Mutations in a nanobody designed against a Sel1 repeat

The target is a Sel1 repeat protein from Arachnia, possibly a single domain of it: MSQDVEALIDLGFKAYGRGDNTQAARWWRMAAAQRRSDAMVNLGLLVNNPADRDEATQWFFRAALLGNTDGMLLLSGILQEQGDHAVAQNWLQKAADLGDPRAVDALTRARNTPRRMETDPKHGETDQLDDLTLVD

The starting binder is a nanobody of 113 residues: DVQLQASGGGSVQAGGSLRLSCVASQNALYIGLMGWYRQVPGSQRERVALIGPSRKNYAGSVEGRFTISRDNAKNSIYLQMNNLKPEDSAVYYCRAVYNGDYWGQGTQVTVSS

Backbone model:
């Protein structure tokens, strides 16, 4: 069994590259058990799908609690999609306070868009907002 | 709802270079697991290069010749392909795994000997 957590992350990436998501998840779970937040982000991405955000949200949340700004941004994206805009904004602000330039950019764009961002959330769903963007 | 638009393919002689671009729709993907795959007709798609939040990964046959990069401000990834060989000829597809698993339509690369 590998003791080198960097090797676990690399083995997961190689398995993912071959299309073996089951094995990728196994390697990345072992790395996440050693508190590697980048492995938590990888796991969340691997299991994130429109029909079930719950597991991805938990992995991104765990990464975010460890200070991982990728986790914060990904969690913010799910929250925005679900209509939880205030909570999403708080996570975006935390990433920006840690210096993540993507979060700083996103906050700057939001302040410069007086029309509430995108006129059209019509009913509160999802972000990307619209329309034929929901492909199956 | 994420759309991926790949471009930059074309014909080039062996030893030449091309740069592929893949642009994701504007609400996507500055963080996702993204990458390039290629396919010759009759074969399975094979990994060429992957880029994740903290890592890059290359197929051995392209390492040292190809470089994947990402520009989060433009929601784009790139594949710089140098010292191209005829066996690099294929349709190249970009892929993004973000809030789902998305593939672009592909762009043809043809390398003449």
């Amino acid at each position: 069994m590998s003791q080198d957590v960097e090797a676990l992350i690399d083995l997961g990436f190689k398995a993912y590259g071959r299309g073996d998501n089951t094995q990728a998840a196994r390697w990345w779970r072992m790395a996440a058990a050693q508190r590697r937040s980048d492995a938590m982000v990888n796991l969340g991405l691997l299991v994130n799908n429109p029909a079930d955000r719950d597991e991805a949200t938990q992995w991104f949340f765990r990464a975010a609690l460890l200070g991982n700004t990728d986790g914060m941004l990904l969690l913010s994206g799910i929250l925005q999609e679900q209509g939880d805009h205030a909570v999403a904004q708080n996570w975006l602000q935390k990433a920006a306070d840690l210096g993540d330039p993507r979060a700083v950019d996103a906050l700057t764009r939001a302040r410069n868009t007086p029309r509430r961002m995108e006129t059209d959330p019509k009913h509160g769903e999802t972000d990307q907002l619209d329309d034929l963007t929901l492909v199956d | 709802d994420v759309q991926l638009q790949a471009s930059g393919g074309g014909s080039v002689q062996a030893g030449g270079s091309l740069r592929l671009s893949c642009v994701a729709s504007q609400n996507a993907l500055y963080i996702g697991l993204m990458g390039w795959y290629r396919q010759v007709p009759g074969s399975q798609r094979e990994r060429v290069a992957l880029i994740g939040p903290s890592r890059k990964n290359y197929a051995g046959s392209v390492e040292g010749r190809f470089t994947i990069s990402r520009d989060n401000a433009k929601n784009s990834i790139y594949l710089q392909m140098n010292n191209l060989k005829p066996e690099d000829s294929a349709v190249y597809y970009c892929r993004a795994v973000y809030n789902g698993d998305y593939w672009g339509q592909g762009t043809q690369v043809t390398v003449s000997s």

The site is mostly helical. It includes the target's aromatic F13, Y16 and W28, aliphatic V41, L45, L46, L73 and L74, and acidic E6, D10, D38 and D70. Both chains are numbered sequentially, without an antibody numbering scheme. All structures and changes in binding are computed predictions that no measurement has confirmed.

The first step combines S54L and R55V in CDR2. The binder's S54 hydrogen-bonds to the target's D38, while R55 forms salt bridges with E6 and D10 and lies against I9 and F13. Predicted affinity decreases sharply, and no reliable pose emerges. Hydrophobic side chains probably cannot satisfy this acidic patch, although the two effects cannot be separated.

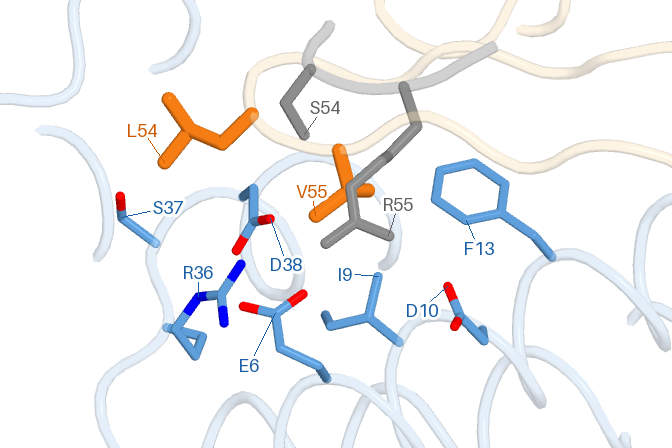
S54L and R55V near the target's E6, D10 and D38, with old side chains gray, new ones orange and target residues blue. Only one of the repeated predictions is pictured each time, with dashes for its possible hydrogen bonds; the text counts only contacts that most of the models share.

Returning to the starting design, N99F replaces a CDR3 residue with a backbone hydrogen bond to the target's R53. The modelled interface deteriorates severely. The ring touches N48, R53 and I78, but the pose shifts, and both that bond and the one from the binder's Y98 to N48 disappear. Its bulk seems to displace the loop.

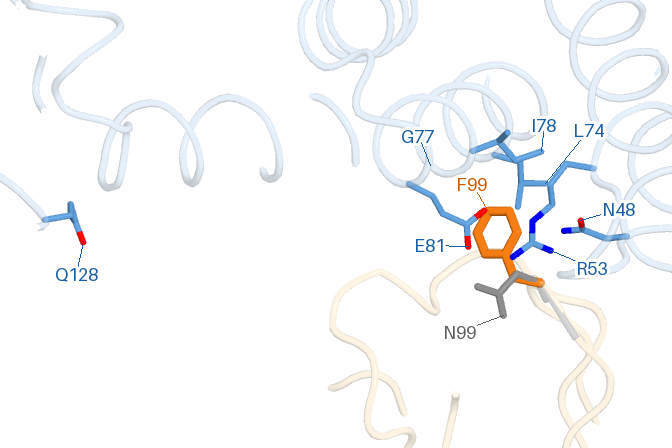
N99F with the target's N48, R53 and I78.

I31T and G52E, also made on the starting design, alter a CDR1 residue resting on the target's D70 and L74 and a CDR2 glycine grazing F13. The variant is a far poorer predicted binder, with no dependable pose. Threonine offers less hydrophobic surface, and glutamate may be repelled by D70; either could be responsible.

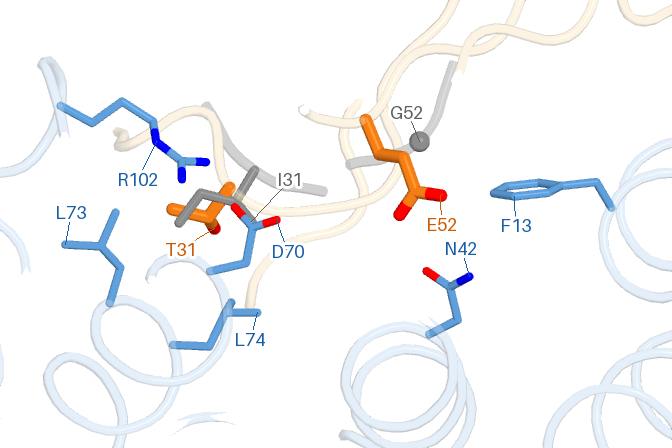
I31T and G52E with the target's F13, D70 and L74.

Next come Y30L in CDR1, where tyrosine lies against the target's R102, and V97L in CDR3, where valine only just reaches Y16 and L45. Predicted binding is improved, and this becomes the best design so far. The binder's L30 hardly meets R102, whereas L97 settles against Y16, L45 and L46. Better filling of that hydrophobic patch is a plausible cause, though neither mutation is tested alone.

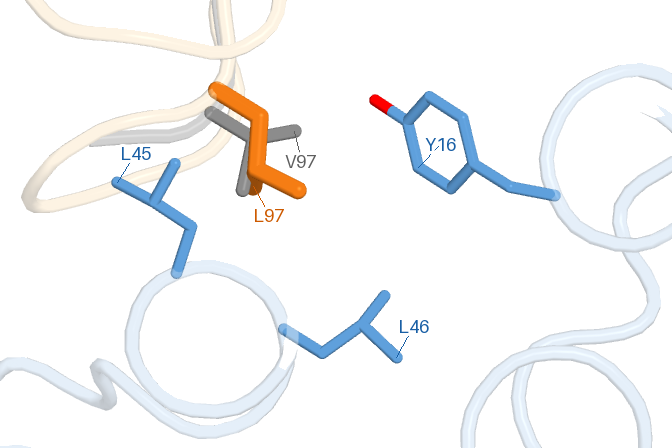
V97L with the target's Y16, L45 and L46.

On this new background, N99A shortens the residue bonded to the target's R53. The mutation is predicted to be harmful and is dropped. Alanine touches V135 and loses the bond, while the binder's R55 gains one to the backbone of E6. Since phenylalanine also fares badly, the position may prefer a polar side chain.

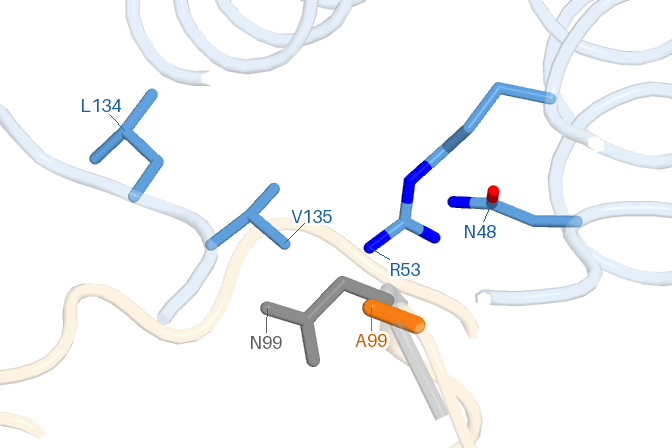
N99A with the target's N48, R53 and V135.

L33F, paired with N99M, enlarges a CDR1 residue that sits against the target's F13, Y16, W28 and L45. Predicted affinity decreases, so both mutations are discarded. F33 additionally reaches N42, and M99 keeps the bond to R53 while touching I78. However, the pose shifts, separating the binder's R95 from Y16 and L97 from L46. Added bulk may gain local contacts at its neighbours' expense.

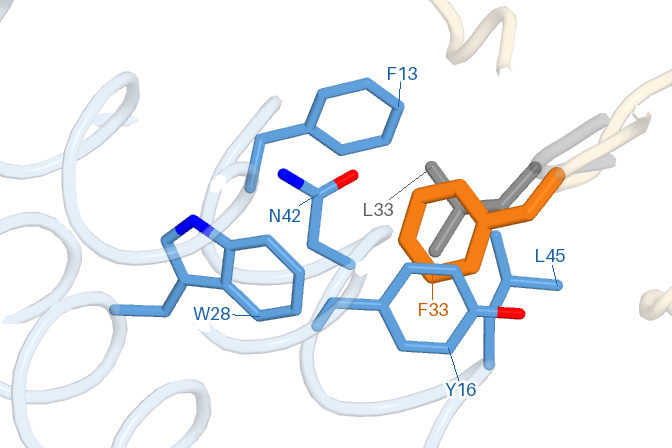
L33F with the target's F13, Y16, W28, N42 and L45.

Another step joins L33K, at that same hydrophobic cluster, with N27D, at a CDR1 residue that has a backbone hydrogen bond to the target's T133. Predicted binding is greatly reduced, and the variant cannot be placed with confidence. Burying a charge among nonpolar residues is the likelier problem, but D27 may contribute.

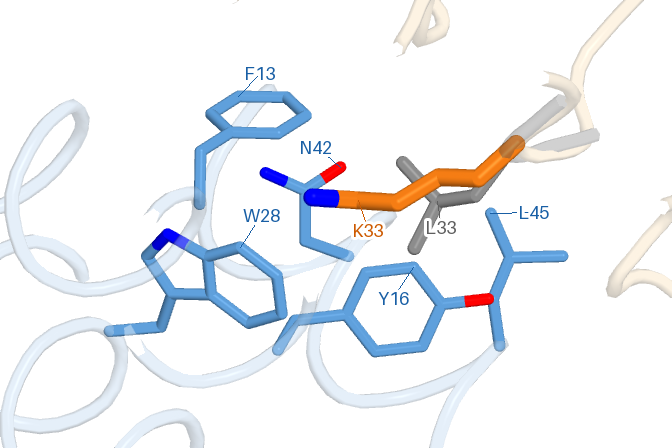
L33K, laid onto the earlier design's pose, with the target's F13, Y16, W28 and L45.

L33I alone exchanges the leucine facing the target's F13, Y16, W28 and L45 for its isomer. The modelled interface improves, and the mutation is kept. Isoleucine retains all these partners and adds N42. Phenylalanine also reached N42, so the benefit probably lies in shape, with the branched side chain fitting the cluster without extra volume.

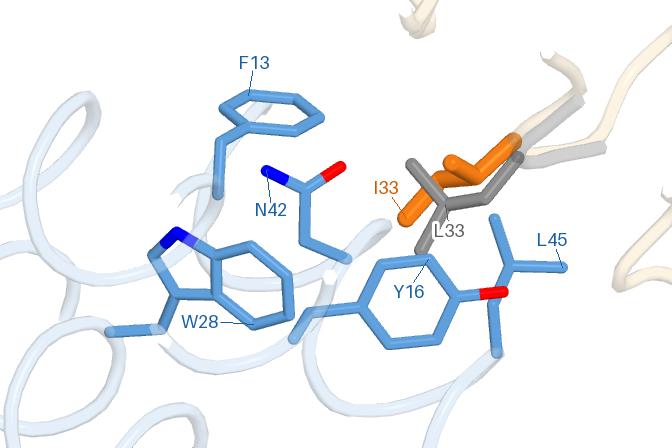
L33I with the target's F13, Y16, W28, N42 and L45.

G52R and P53G then alter adjacent CDR2 residues, the glycine grazing the target's F13 and a proline resting on V41. The result is a better predicted binder and becomes the best design so far. R52 lies along F13, V41 and L45, hydrogen-bonds to N42 and forms a salt bridge with D70, while G53 merely brushes D70. Some contacts go, including the binder's S54 with D38 and I33 with N42. Arginine seems suited to crossing hydrophobic surface toward an acid, and glycine may give it the freedom to do so, but their shares are unresolved.

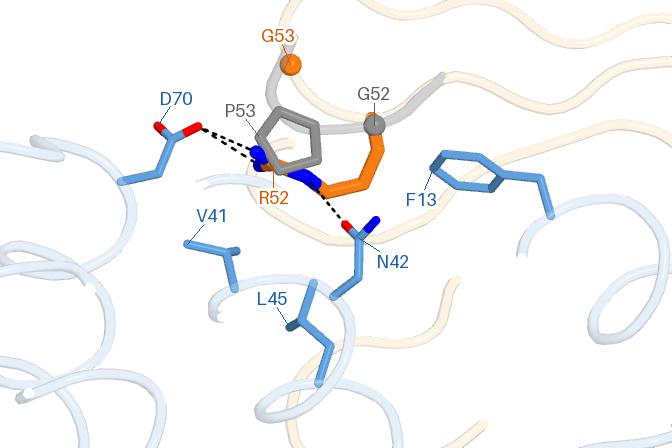
G52R and P53G with the target's F13, V41, N42, L45 and D70.

In CDR1, A28V and G32P replace residues that lightly touch the target, the former at L132 and L134 and the latter at L45. The pair is predicted to be very harmful and is rejected. V28 only skims L134, and P32 meets L45 and L74. The binder's L29 and L30 gain contacts, but I31 loses D70, L73 and L74. Proline's restricted backbone may rearrange the loop and pull I31 away.

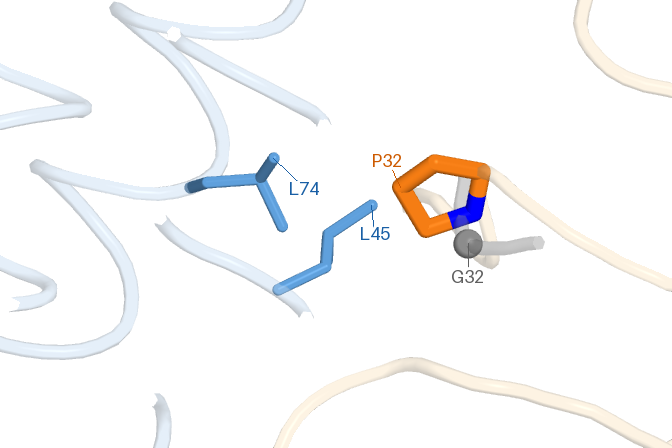
G32P with the target's L45 and L74.

I31F and I33V follow, enlarging the residue on the target's D70, L73 and L74 and shrinking the one on F13, Y16 and W28. The modelled interface deteriorates, and neither is retained. F31 extends to R102 and L134, but V33 falls short of W28, and the binder's R52 leaves L45. Peripheral gains apparently fail to offset looser central packing.

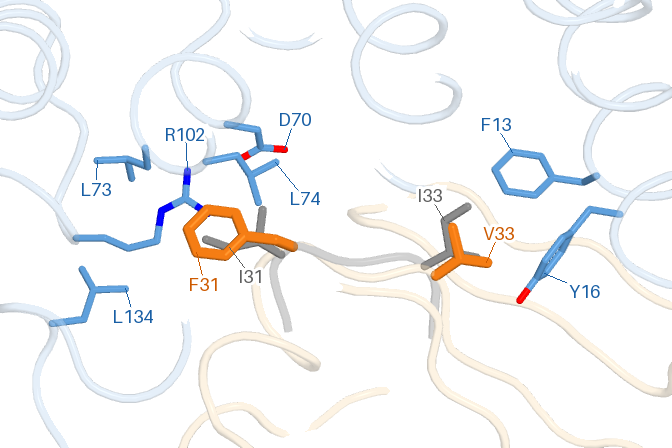
I31F and I33V with the target's F13, Y16, D70, L73 and L74.

I33D and R55S together change the isoleucine in the aromatic cluster and the arginine paired with the target's E6 and D10. Predicted affinity decreases steeply, and the variant is set aside. D33 scarcely reaches Y16 and L45, S55 finds no stable partner, and the binder's R52 comes off F13 and L45. Hydrophobic packing and charge pairing are lost at once, and both probably matter.

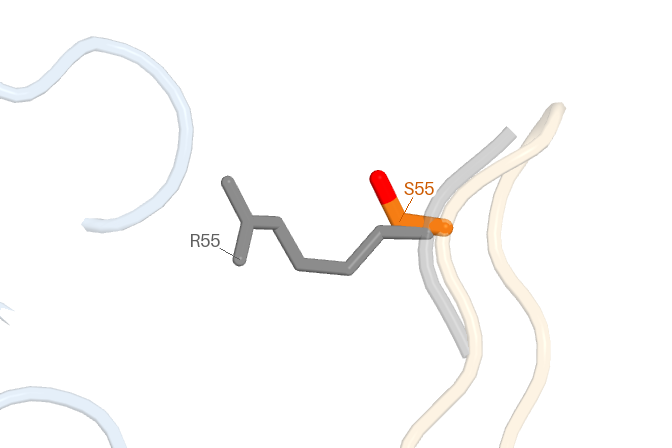
R55S, with the earlier binder laid onto the variant's pose.

R55K alone alters the same arginine, which also touches the target's I9 and F13 and sits near the like-charged R36. Predicted binding is essentially unchanged, and arginine stays. Lysine keeps only the E6 salt bridge and the F13 contact, suggesting that a long, positive side chain matters more than the full set of partners.

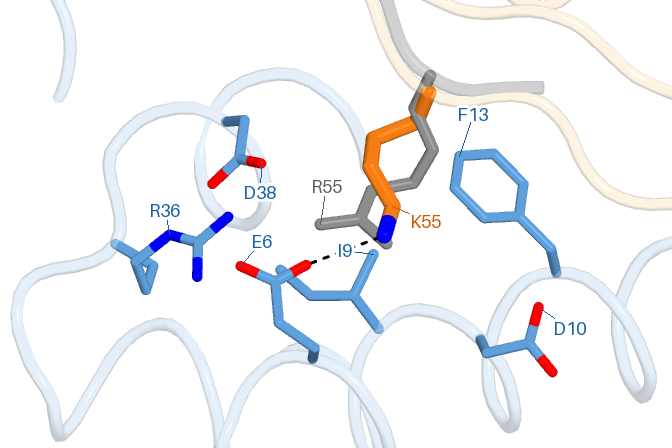
R55K with the target's E6, I9, D10, F13 and R36.

N57D and N99D replace a CDR2 asparagine lying on the target's F13 and the CDR3 asparagine bonded to R53. The pair is predicted to be harmless but offers no clear gain and is not adopted. D57 stays on F13 and forms a salt bridge with K14, although the binder's R47 now lies near that same positive charge. D99 only grazes N48, P50 and R53. Gains and losses may cancel, and the bond to R53 appears dispensable here.

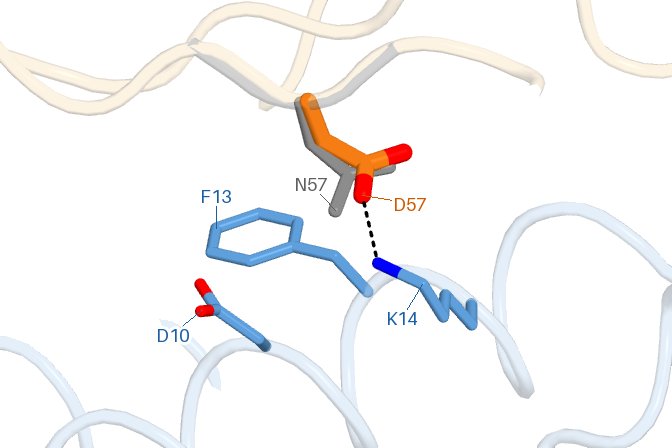
N57D with the target's D10, F13 and K14.

R52Q and L97W change the arginine reaching the target's D70 and the leucine on Y16, L45 and L46. Predicted binding is strongly reduced, and both are abandoned. Q52 keeps F13 and the N42 hydrogen bond but loses V41, L45 and the salt bridge. W97 retains leucine's partners, yet the binder's R95 leaves Y16 and Y98 leaves L74. Lost charge, crowding by tryptophan, or both could explain the result.

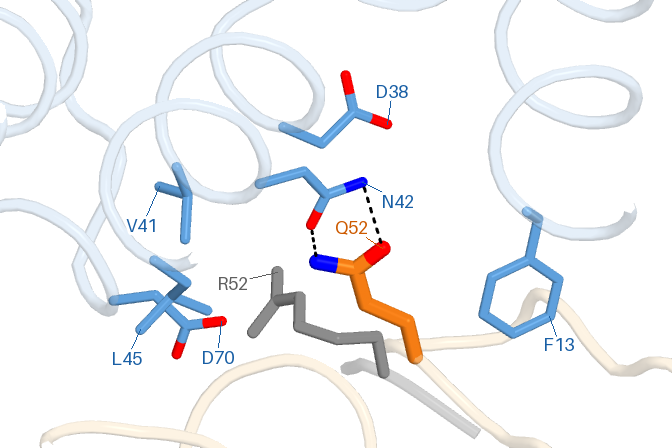
R52Q with the target's F13, V41, N42, L45 and D70.

The best design overall carries Y30L, L33I, G52R, P53G and V97L. It is a far better predicted binder than the starting design, with a confidently modelled interface: DVQLQASGGGSVQAGGSLRLSCVASQNALLIGIMGWYRQVPGSQRERVALIRGSRKNYAGSVEGRFTISRDNAKNSIYLQMNNLKPEDSAVYYCRALYNGDYWGQGTQVTVSS

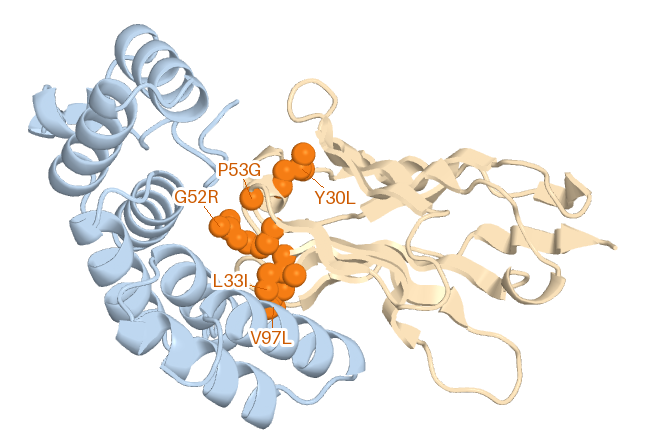
The final complex, with the target pale blue, the binder pale orange and side chains that differ from the start as orange spheres.

For this target, the predictions favor medium-sized aliphatic residues on the hydrophobic surface: isoleucine at binder position 33 against F13, Y16 and W28, leucine at 97 against Y16, L45 and L46, and isoleucine at 31 against L73 and L74. They also favor long, positive side chains facing the acids, with arginine at 52, beside glycine at 53, reaching D70, and arginine or lysine at 55 reaching E6. Position 99 does best with a small polar residue, and hydrophobic replacements there are best avoided. On the weaker evidence of paired mutations, the predictions also argue against charge at 33, proline at 32, aromatic bulk at 31, 33 or 97, and removal of the positive charge at 52 or 55.